Designing a minibinder against 5-carboxymethyl-2-hydroxymuconate isomerase

This site poses a mixed chemical problem: small nonpolar side chains and exposed backbone lie between acidic and basic residues, and a binder has to accommodate them all. The target is an isomerase from Alphaproteobacteria, and the binder is a helical protein of 63 residues.

Target sequence: MPHFIVEYSRSLETDAKHADLMAAAHEVAVASGQFGEADIKVRLYPVDHALVAGNAAATLHITIYLLSGRDQPTKKALTSALVKRFEGLVPSAKSISANAIDMDRETYSKISR

Starting binder: VSRFSSFSREEIEILKELTRGRIEQLERELAERAAAGVEESDQETDEIRAELSRARSTYAELQ

Modelled complex:
């Protein structure tokens, strides 16, 4: 059920392969103890253009969509672990950030095969 | 060799605290169910036990 959306400047592919970017988010999610591994989804969204403080620069941001019910310190620790992990993986990024967004349990639907 | 051996010491400390918190939460949920008289064979209680087992395993691998 958690979805990790990694939006990143395409130029960061010089620092890390697609598989490394996906594995970084996946392994942090597993190591967090918060989710069953089979429920973790990671998707990459490369972007061709970005500004940081008004200047052309590489950026990376992770949005976590997760079912509601975890407290704020838990979500803060999870986003902090992501930022720390990606800091080492993509040194060319000018900005690295992450946030967590609660999904409404009553409107979430999925199938898994 | 730990599954998480590539993580830095700082990352491991963050993740250990996060996993310990999850373990404590699941332990509290099990204790609350026991105090409320929920049956040992309850399916939701079995799912909590499975989550706890996985969280404990993850915590051990972060050592």
């Amino acid at each position: 059920m958690p979805h990790f959306i990694v939006e990143y400047s395409r130029s960061l592919e010089t620092d890390a392969k697609h598989a490394d970017l996906m594995a970084a988010a996946h392994e942090v999610a597993v190591a967090s103890g918060q989710f069953g591994e089979a429920d973790i989804k990671v998707r990459l969204y490369p972007v061709d253009h970005a500004l940081v403080a008004g200047n052309a620069a590489a950026t990376l941001h992770i949005t976590i969509y997760l079912l509601s019910g975890r407290d704020q310190p838990t979500k803060k620790a999870l986003t902090s672990a992501l930022v720390k992990r990606f800091e080492g993986l993509v040194p060319s990024a000018k900005s690295i950030s992450a946030n967590a967004i609660d999904m409404d349990r009553e409107t979430y639907s999925k199938i898994s095969r | 060799v730990s599954r998480f051996s590539s993580f830095s010491r700082e990352e491991i400390e963050i993740l250990k605290e996060l996993t310990r918190g999850r373990i404590e939460q699941l332990e509290r949920e099990l204790a609350e169910r026991a105090a409320a008289g929920v049956e040992e064979s309850d399916q939701e209680t079995d799912e909590i036990r499975a989550e706890l087992s996985r969280a404990r395993s993850t915590y051990a691998e972060l050592q």

All structures and outcomes here are computed predictions, untested by experiment. Each round makes its swaps in the best design so far and is judged against it. Swapped residues belong to the binder, and the partners they touch belong to the target.

1. Problem: In the binder's opening loop, Ser6 hydrogen-bonds to target Arg85, and Phe7 rests against Glu27, Val28 and Arg85. Is the Ser6Trp, Phe7His variant likely to gain or lose affinity? Solution: It is predicted to lose a great deal, and cannot be placed reliably on the target. Added bulk at position 6 or greater polarity at position 7 could be responsible.

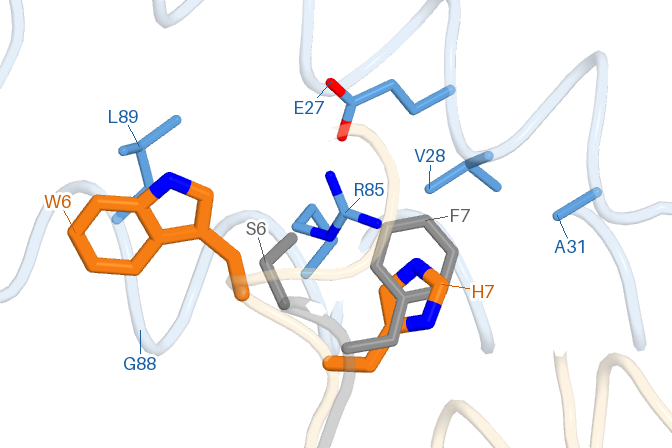
Ser6Trp and Phe7His near target Glu27, Val28 and Arg85, with old side chains gray, new ones orange and target residues blue. These views use one predicted model apiece and draw its polar contacts as dashes; the discussion ignores those that don't recur across predictions.

2. Problem: Ser6 bonds to Arg85, while Ala55 in the second helix grazes Gly33. With Ser6Lys and Ala55Gly, does the binder hold on as well as before? Solution: No, its predicted hold is weaker. Lys6 brings positive charge beside Arg85, Gly55 makes no lasting contact, and the binder's Glu11 loses its salt bridge to Arg85. Charge repulsion is plausible, though glycine may also destabilize the helix.

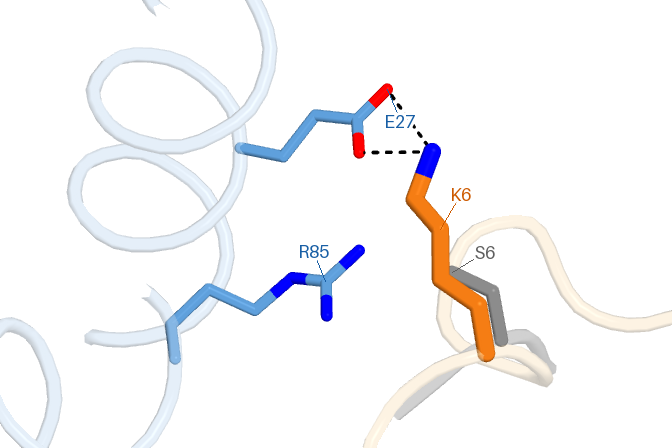
Ser6Lys beside target Glu27 and Arg85.

3. Problem: Arg3 forms salt bridges with Glu27 and Glu37 and touches Val30, while Glu10 pairs with Lys84. Are Arg3Gln and Glu10Gln a help, a hindrance or neither? Solution: A major hindrance to predicted binding, leaving no trustworthy arrangement. Neutral glutamine cannot form salt bridges, which probably explains the loss, though the two swaps cannot be separated.

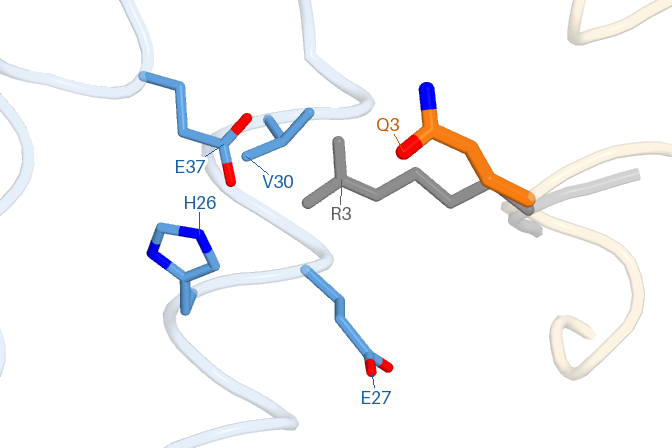
Arg3Gln near target Glu27, Val30 and Glu37.

4. Problem: Thr58, in the second helix, lies against Ala31. What is the verdict on Thr58Asn? Solution: Unfavorable, with weaker predicted binding. Asn58 hydrogen-bonds to the backbone of Val30 but gives up the Ala31 contact. Nonpolar contact seems to be worth more here than the new bond.

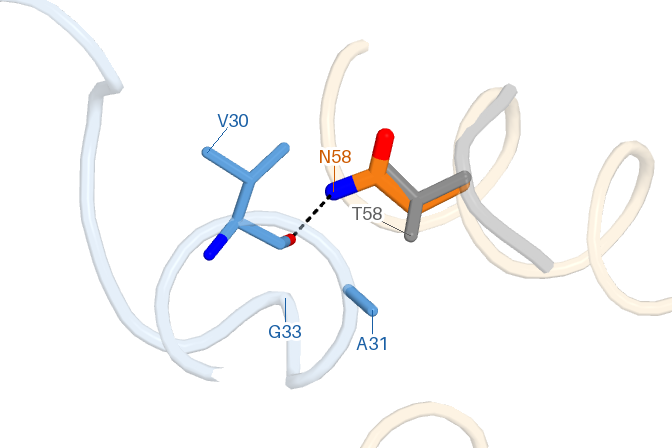
Thr58Asn near target Val30, Ala31 and Gly33.

5. Problem: Phe7 spans Glu27, Val28 and Arg85, and Ala55 brushes Gly33. Would you expect Phe7Val with Ala55Glu to loosen the hold? Solution: Yes, the modelled hold loosens sharply, and the binder's position becomes uncertain. Valine may be too short to replace the ring, although the new acid could contribute too.

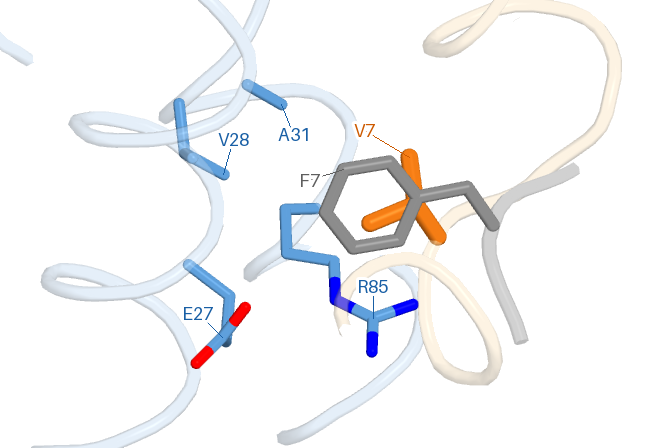
Phe7Val near target Glu27, Val28 and Arg85, with the two designs overlaid.

6. Problem: Phe4 covers Val30 and Ala31. Leu18, in the first helix, nestles among Ser32, Gln34, Thr74, Ala77 and Leu78, with a backbone hydrogen bond to Gln34. Are Phe4Met and Leu18Met deleterious together? Solution: Yes, severely so in the prediction, which finds no dependable docking. Methionine is nonpolar too, so the shape of one or both original side chains probably matters.

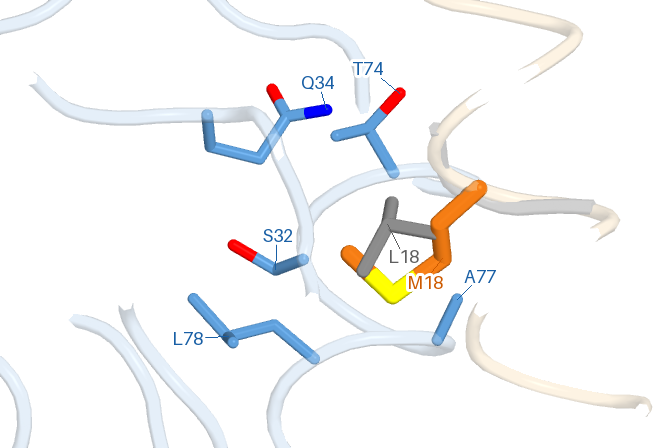
Leu18Met among target Ser32, Gln34, Thr74, Ala77 and Leu78.

7. Problem: Leu62, near the binder's end, only skims Ala31. Is Leu62Phe likely to gain or lose affinity? Solution: It is predicted to lose affinity, and its placement is unreliable. So faint an original contact does not explain the result.

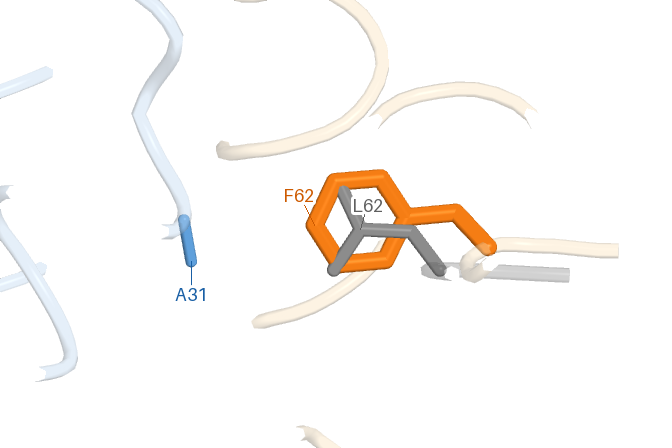
Leu62Phe near target Ala31.

8. Problem: Phe7 sits against Glu27, Val28 and Arg85. Does the Phe7Tyr variant hold on as well as before? Solution: No, it is predicted to hold far less well, with no convincing fit. Only a hydroxyl has been added, suggesting that this spot tolerates little extra length or polarity.

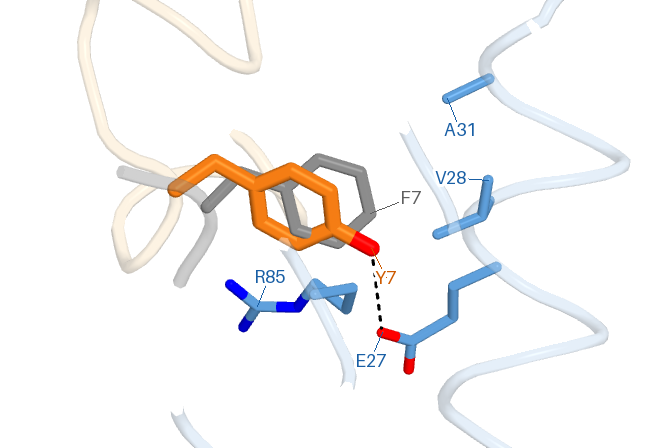
Phe7Tyr near target Glu27, Val28, Ala31 and Arg85.

9. Problem: Phe4 lies over Val30 and Ala31, and Ile14 in the first helix meets Ala77 and Ala81. Do Phe4Asn and Ile14Phe help or hinder? Solution: They greatly hinder predicted binding, and no credible complex emerges. Asparagine may cover the nonpolar patch poorly, or the new ring may crowd the alanines.

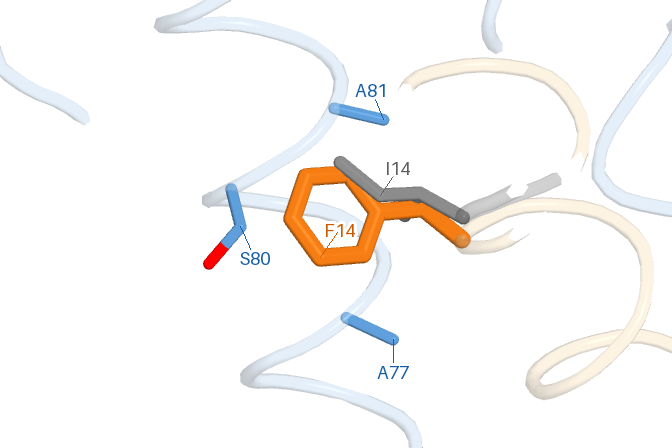
Ile14Phe near target Ala77, Ser80 and Ala81.

10. Problem: Thr19, in the first helix, hydrogen-bonds to the backbone of Ala31 and Ser32, while Thr58 touches Ala31. What is the verdict on Thr19Ala with Thr58Ile? Solution: Favorable: predicted binding improves, and both swaps are carried forward. Ala19 makes a backbone-to-backbone hydrogen bond with Ser32, and Ile58 covers Val30, Ala31 and Gly33. The binder's Arg22 also reaches Gly33, while its Leu15 leaves Ala81. Broader nonpolar coverage may help, but neither swap can take sole credit.

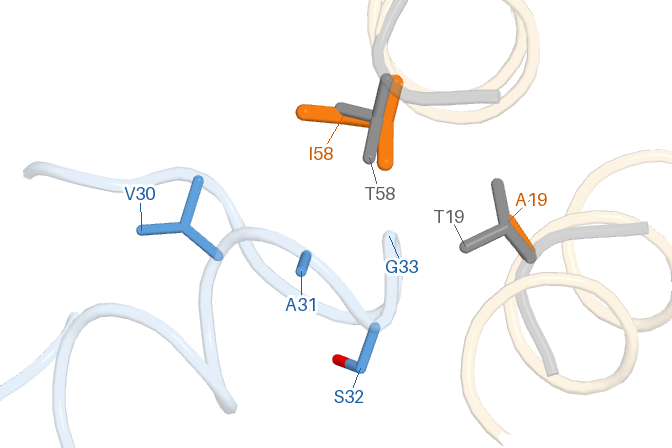
Thr19Ala and Thr58Ile along target Val30, Ala31, Ser32 and Gly33.

11. Problem: Neither Gly21 in the first helix nor Glu51 in the second keeps in contact with the target. Would you expect Gly21Ser with Glu51Asp to loosen the hold? Solution: No, the predicted hold tightens, and both swaps are kept. Ser21 just brushes Thr74, and Asp51 stays clear, so the contacts explain little. Replacing glycine might steady the helix.

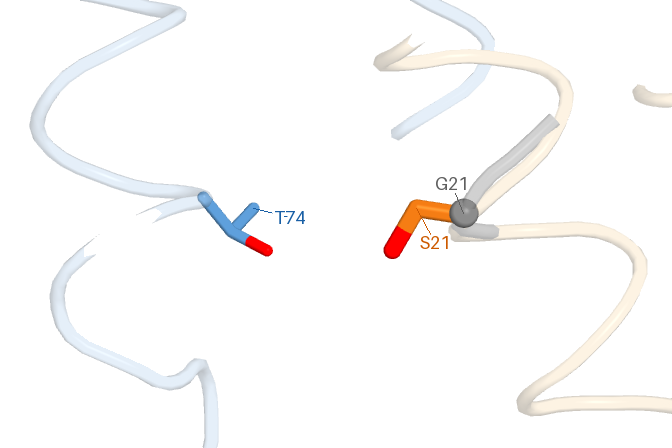
Gly21Ser near target Thr74.

12. Problem: Glu11, in the first helix, leans on Lys84 and Arg85 and hydrogen-bonds to the latter's backbone. Is Glu11Arg deleterious? Solution: Yes, strongly, according to the prediction. Arg11 finds a salt bridge with Glu27 but sits near the like charge of Arg85, and the binder shifts. Its Arg3 loses Glu27, Phe4 loses Ala31, and Ser6 loses its backbone bond to Arg85. Reversing the charge apparently unsettles the neighboring loop.

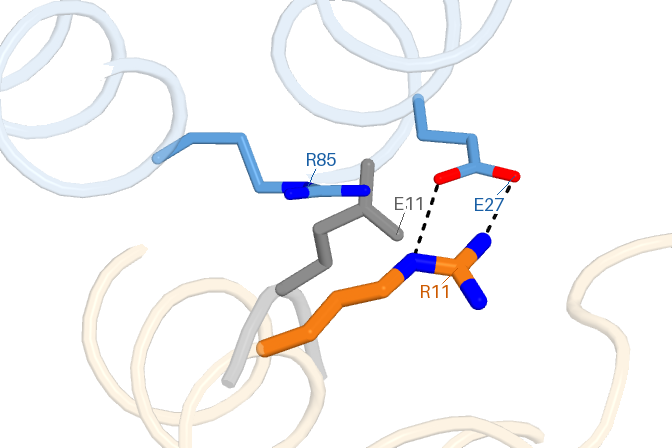
Glu11Arg near target Glu27 and Arg85, with the two designs overlaid.

13. Problem: Arg3 bridges Glu27 and Glu37, and Ile14 rests on Ala77 and Ala81. Is the Arg3Lys, Ile14Lys variant likely to gain or lose affinity? Solution: A large loss is predicted. Lys3 merely grazes Val30 and Glu37, Lys14 has no stable partner, and the binder's Glu11 loses its bond to the Arg85 backbone. Lysine may lack arginine's ability to span two acids, and it is probably a poor match for the alanines.

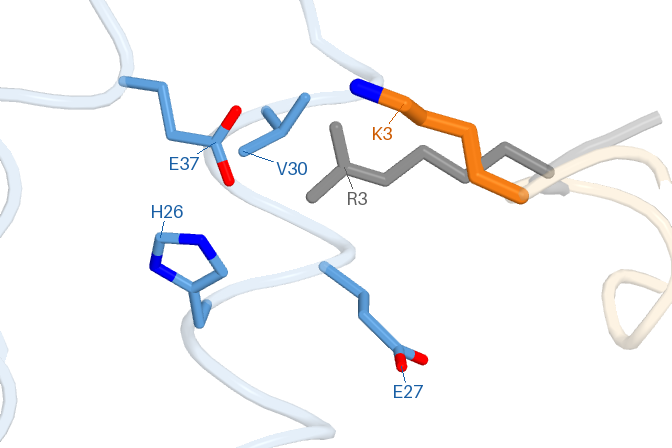
Arg3Lys near target Glu27, Val30 and Glu37.

14. Problem: Phe7 now touches Ala31 as well as Glu27, Val28 and Arg85, while Leu15 in the first helix meets Ala31 and Ser32. With Phe7Met and Leu15Phe, does the binder hold on as well? Solution: No, the computed hold is much weaker and the docking doubtful. Losing the ring at position 7 or crowding position 15 could each account for this.

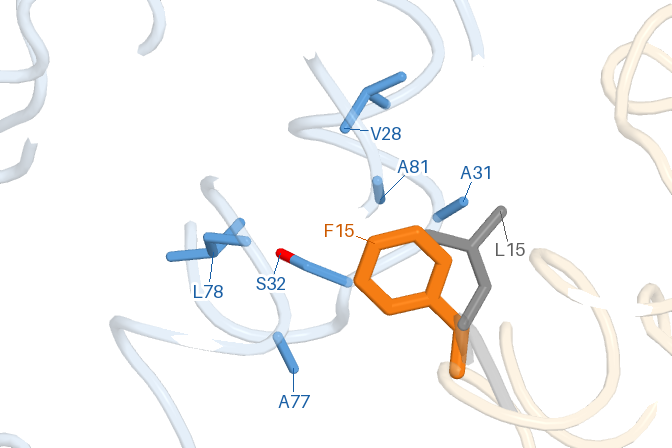
Leu15Phe near target Val28, Ala31, Ser32 and Ala81.

15. Problem: Arg54, in the second helix, makes glancing contact with Gly36. Is Arg54Asn a help, a hindrance or neither? Solution: A help to predicted binding, so it joins the best design so far. Asn54 hydrogen-bonds to the backbone of Phe35. A short amide seems to suit this exposed loop better than a long, flexible arginine.

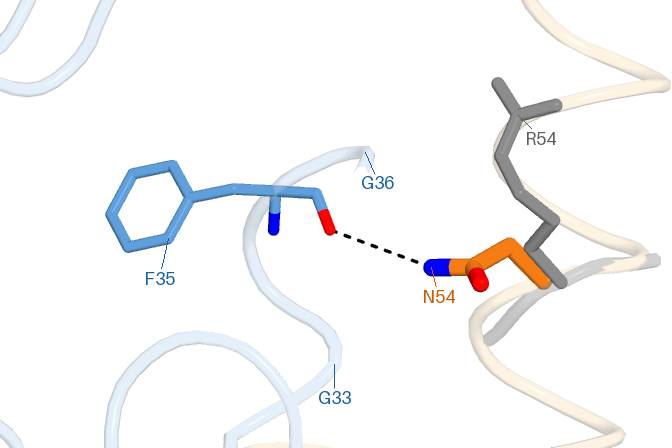
Arg54Asn beside target Gly33, Phe35 and Gly36.

16. Problem: Phe7 contacts Glu27, Val28, Ala31 and Arg85. What is the verdict on Phe7Glu? Solution: Very unfavorable, with much weaker predicted binding. Glu7 forms a salt bridge with Arg85 but abandons the other partners. The binder's Arg3 loses both salt bridges, and Ser6 loses its backbone bond to Arg85. The ring probably anchors the loop in a way that a charge pair cannot.

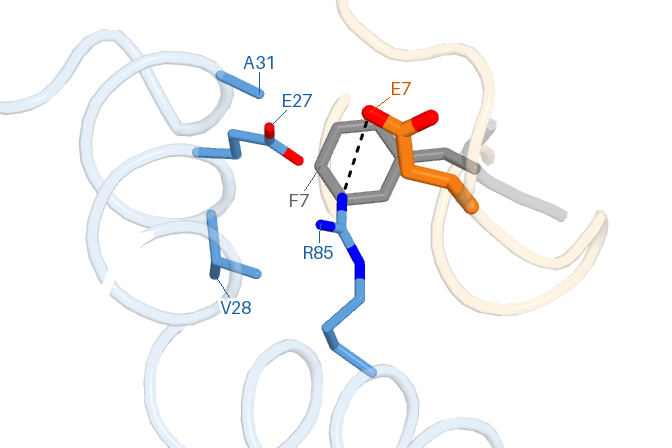
Phe7Glu near target Glu27, Val28, Ala31 and Arg85.

17. Problem: Ala19 bonds through its backbone to Ser32, and Ile58 covers Val30, Ala31 and Gly33. Would you expect Ala19Arg with Ile58Met to loosen the hold? Solution: Yes, the predicted hold loosens greatly. Arg19 touches Ala31 and bonds to its backbone, while Met58 keeps only Gly33. The binder's Ser21 gains bonds to Gln34 and Thr74, but Arg3 loses its salt bridges and Phe4 leaves Val30. One or both longer side chains may disturb the fit.

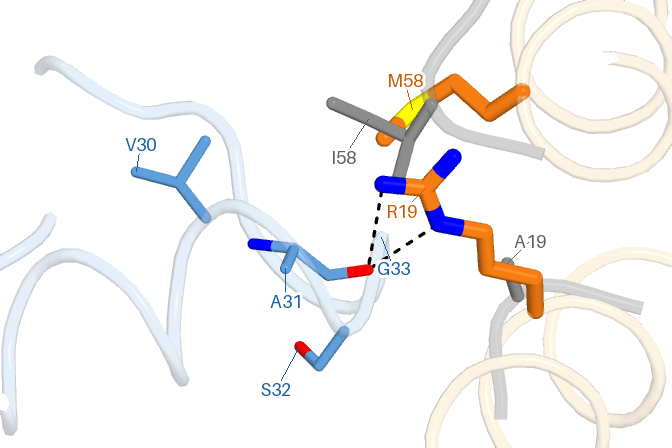
Ala19Arg and Ile58Met along target Val30, Ala31, Ser32 and Gly33.

The best design overall comes from round 15 and carries Thr19Ala, Gly21Ser, Glu51Asp, Arg54Asn and Thr58Ile. It is predicted to bind far better than the starting design, with a confidently modelled interface.

Final binder: VSRFSSFSREEIEILKELARSRIEQLERELAERAAAGVEESDQETDEIRADLSNARSIYAELQ

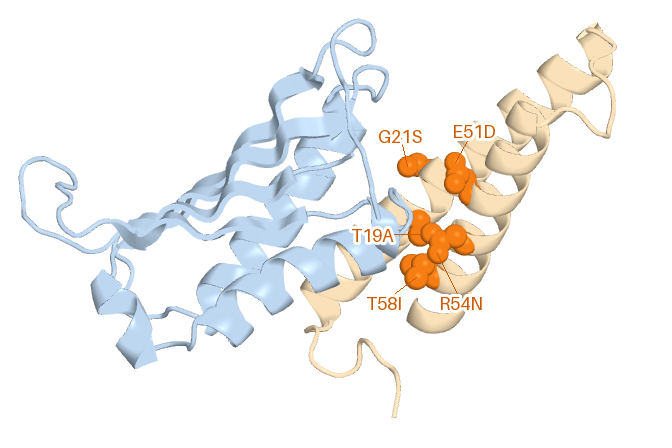
The final complex, with the target pale blue, the binder pale orange and side chains that differ from the start as orange spheres.

The predictions favor a nonpolar center flanked by matched charges. Binder position 7 has the clearest preference, for phenylalanine against target Val28, Ala31 and their neighbors. Phe4, Ile14, Leu15, Leu18 and Ile58 complete the nonpolar face, though their benefit is inferred largely from paired swaps. At the edges, the models favor binder Arg3 facing target Glu27 and Glu37, and binder Ser6, Glu10 and Glu11 facing target Lys84 and Arg85. Along the target's backbone, they favor Asn54 bonding to Phe35 and, less certainly, a small residue at binder position 19 beside Ser32.

The predictions argue against positive charge near target Arg85, extra bulk on the nonpolar face, and trading nonpolar contact for an isolated hydrogen bond or salt bridge.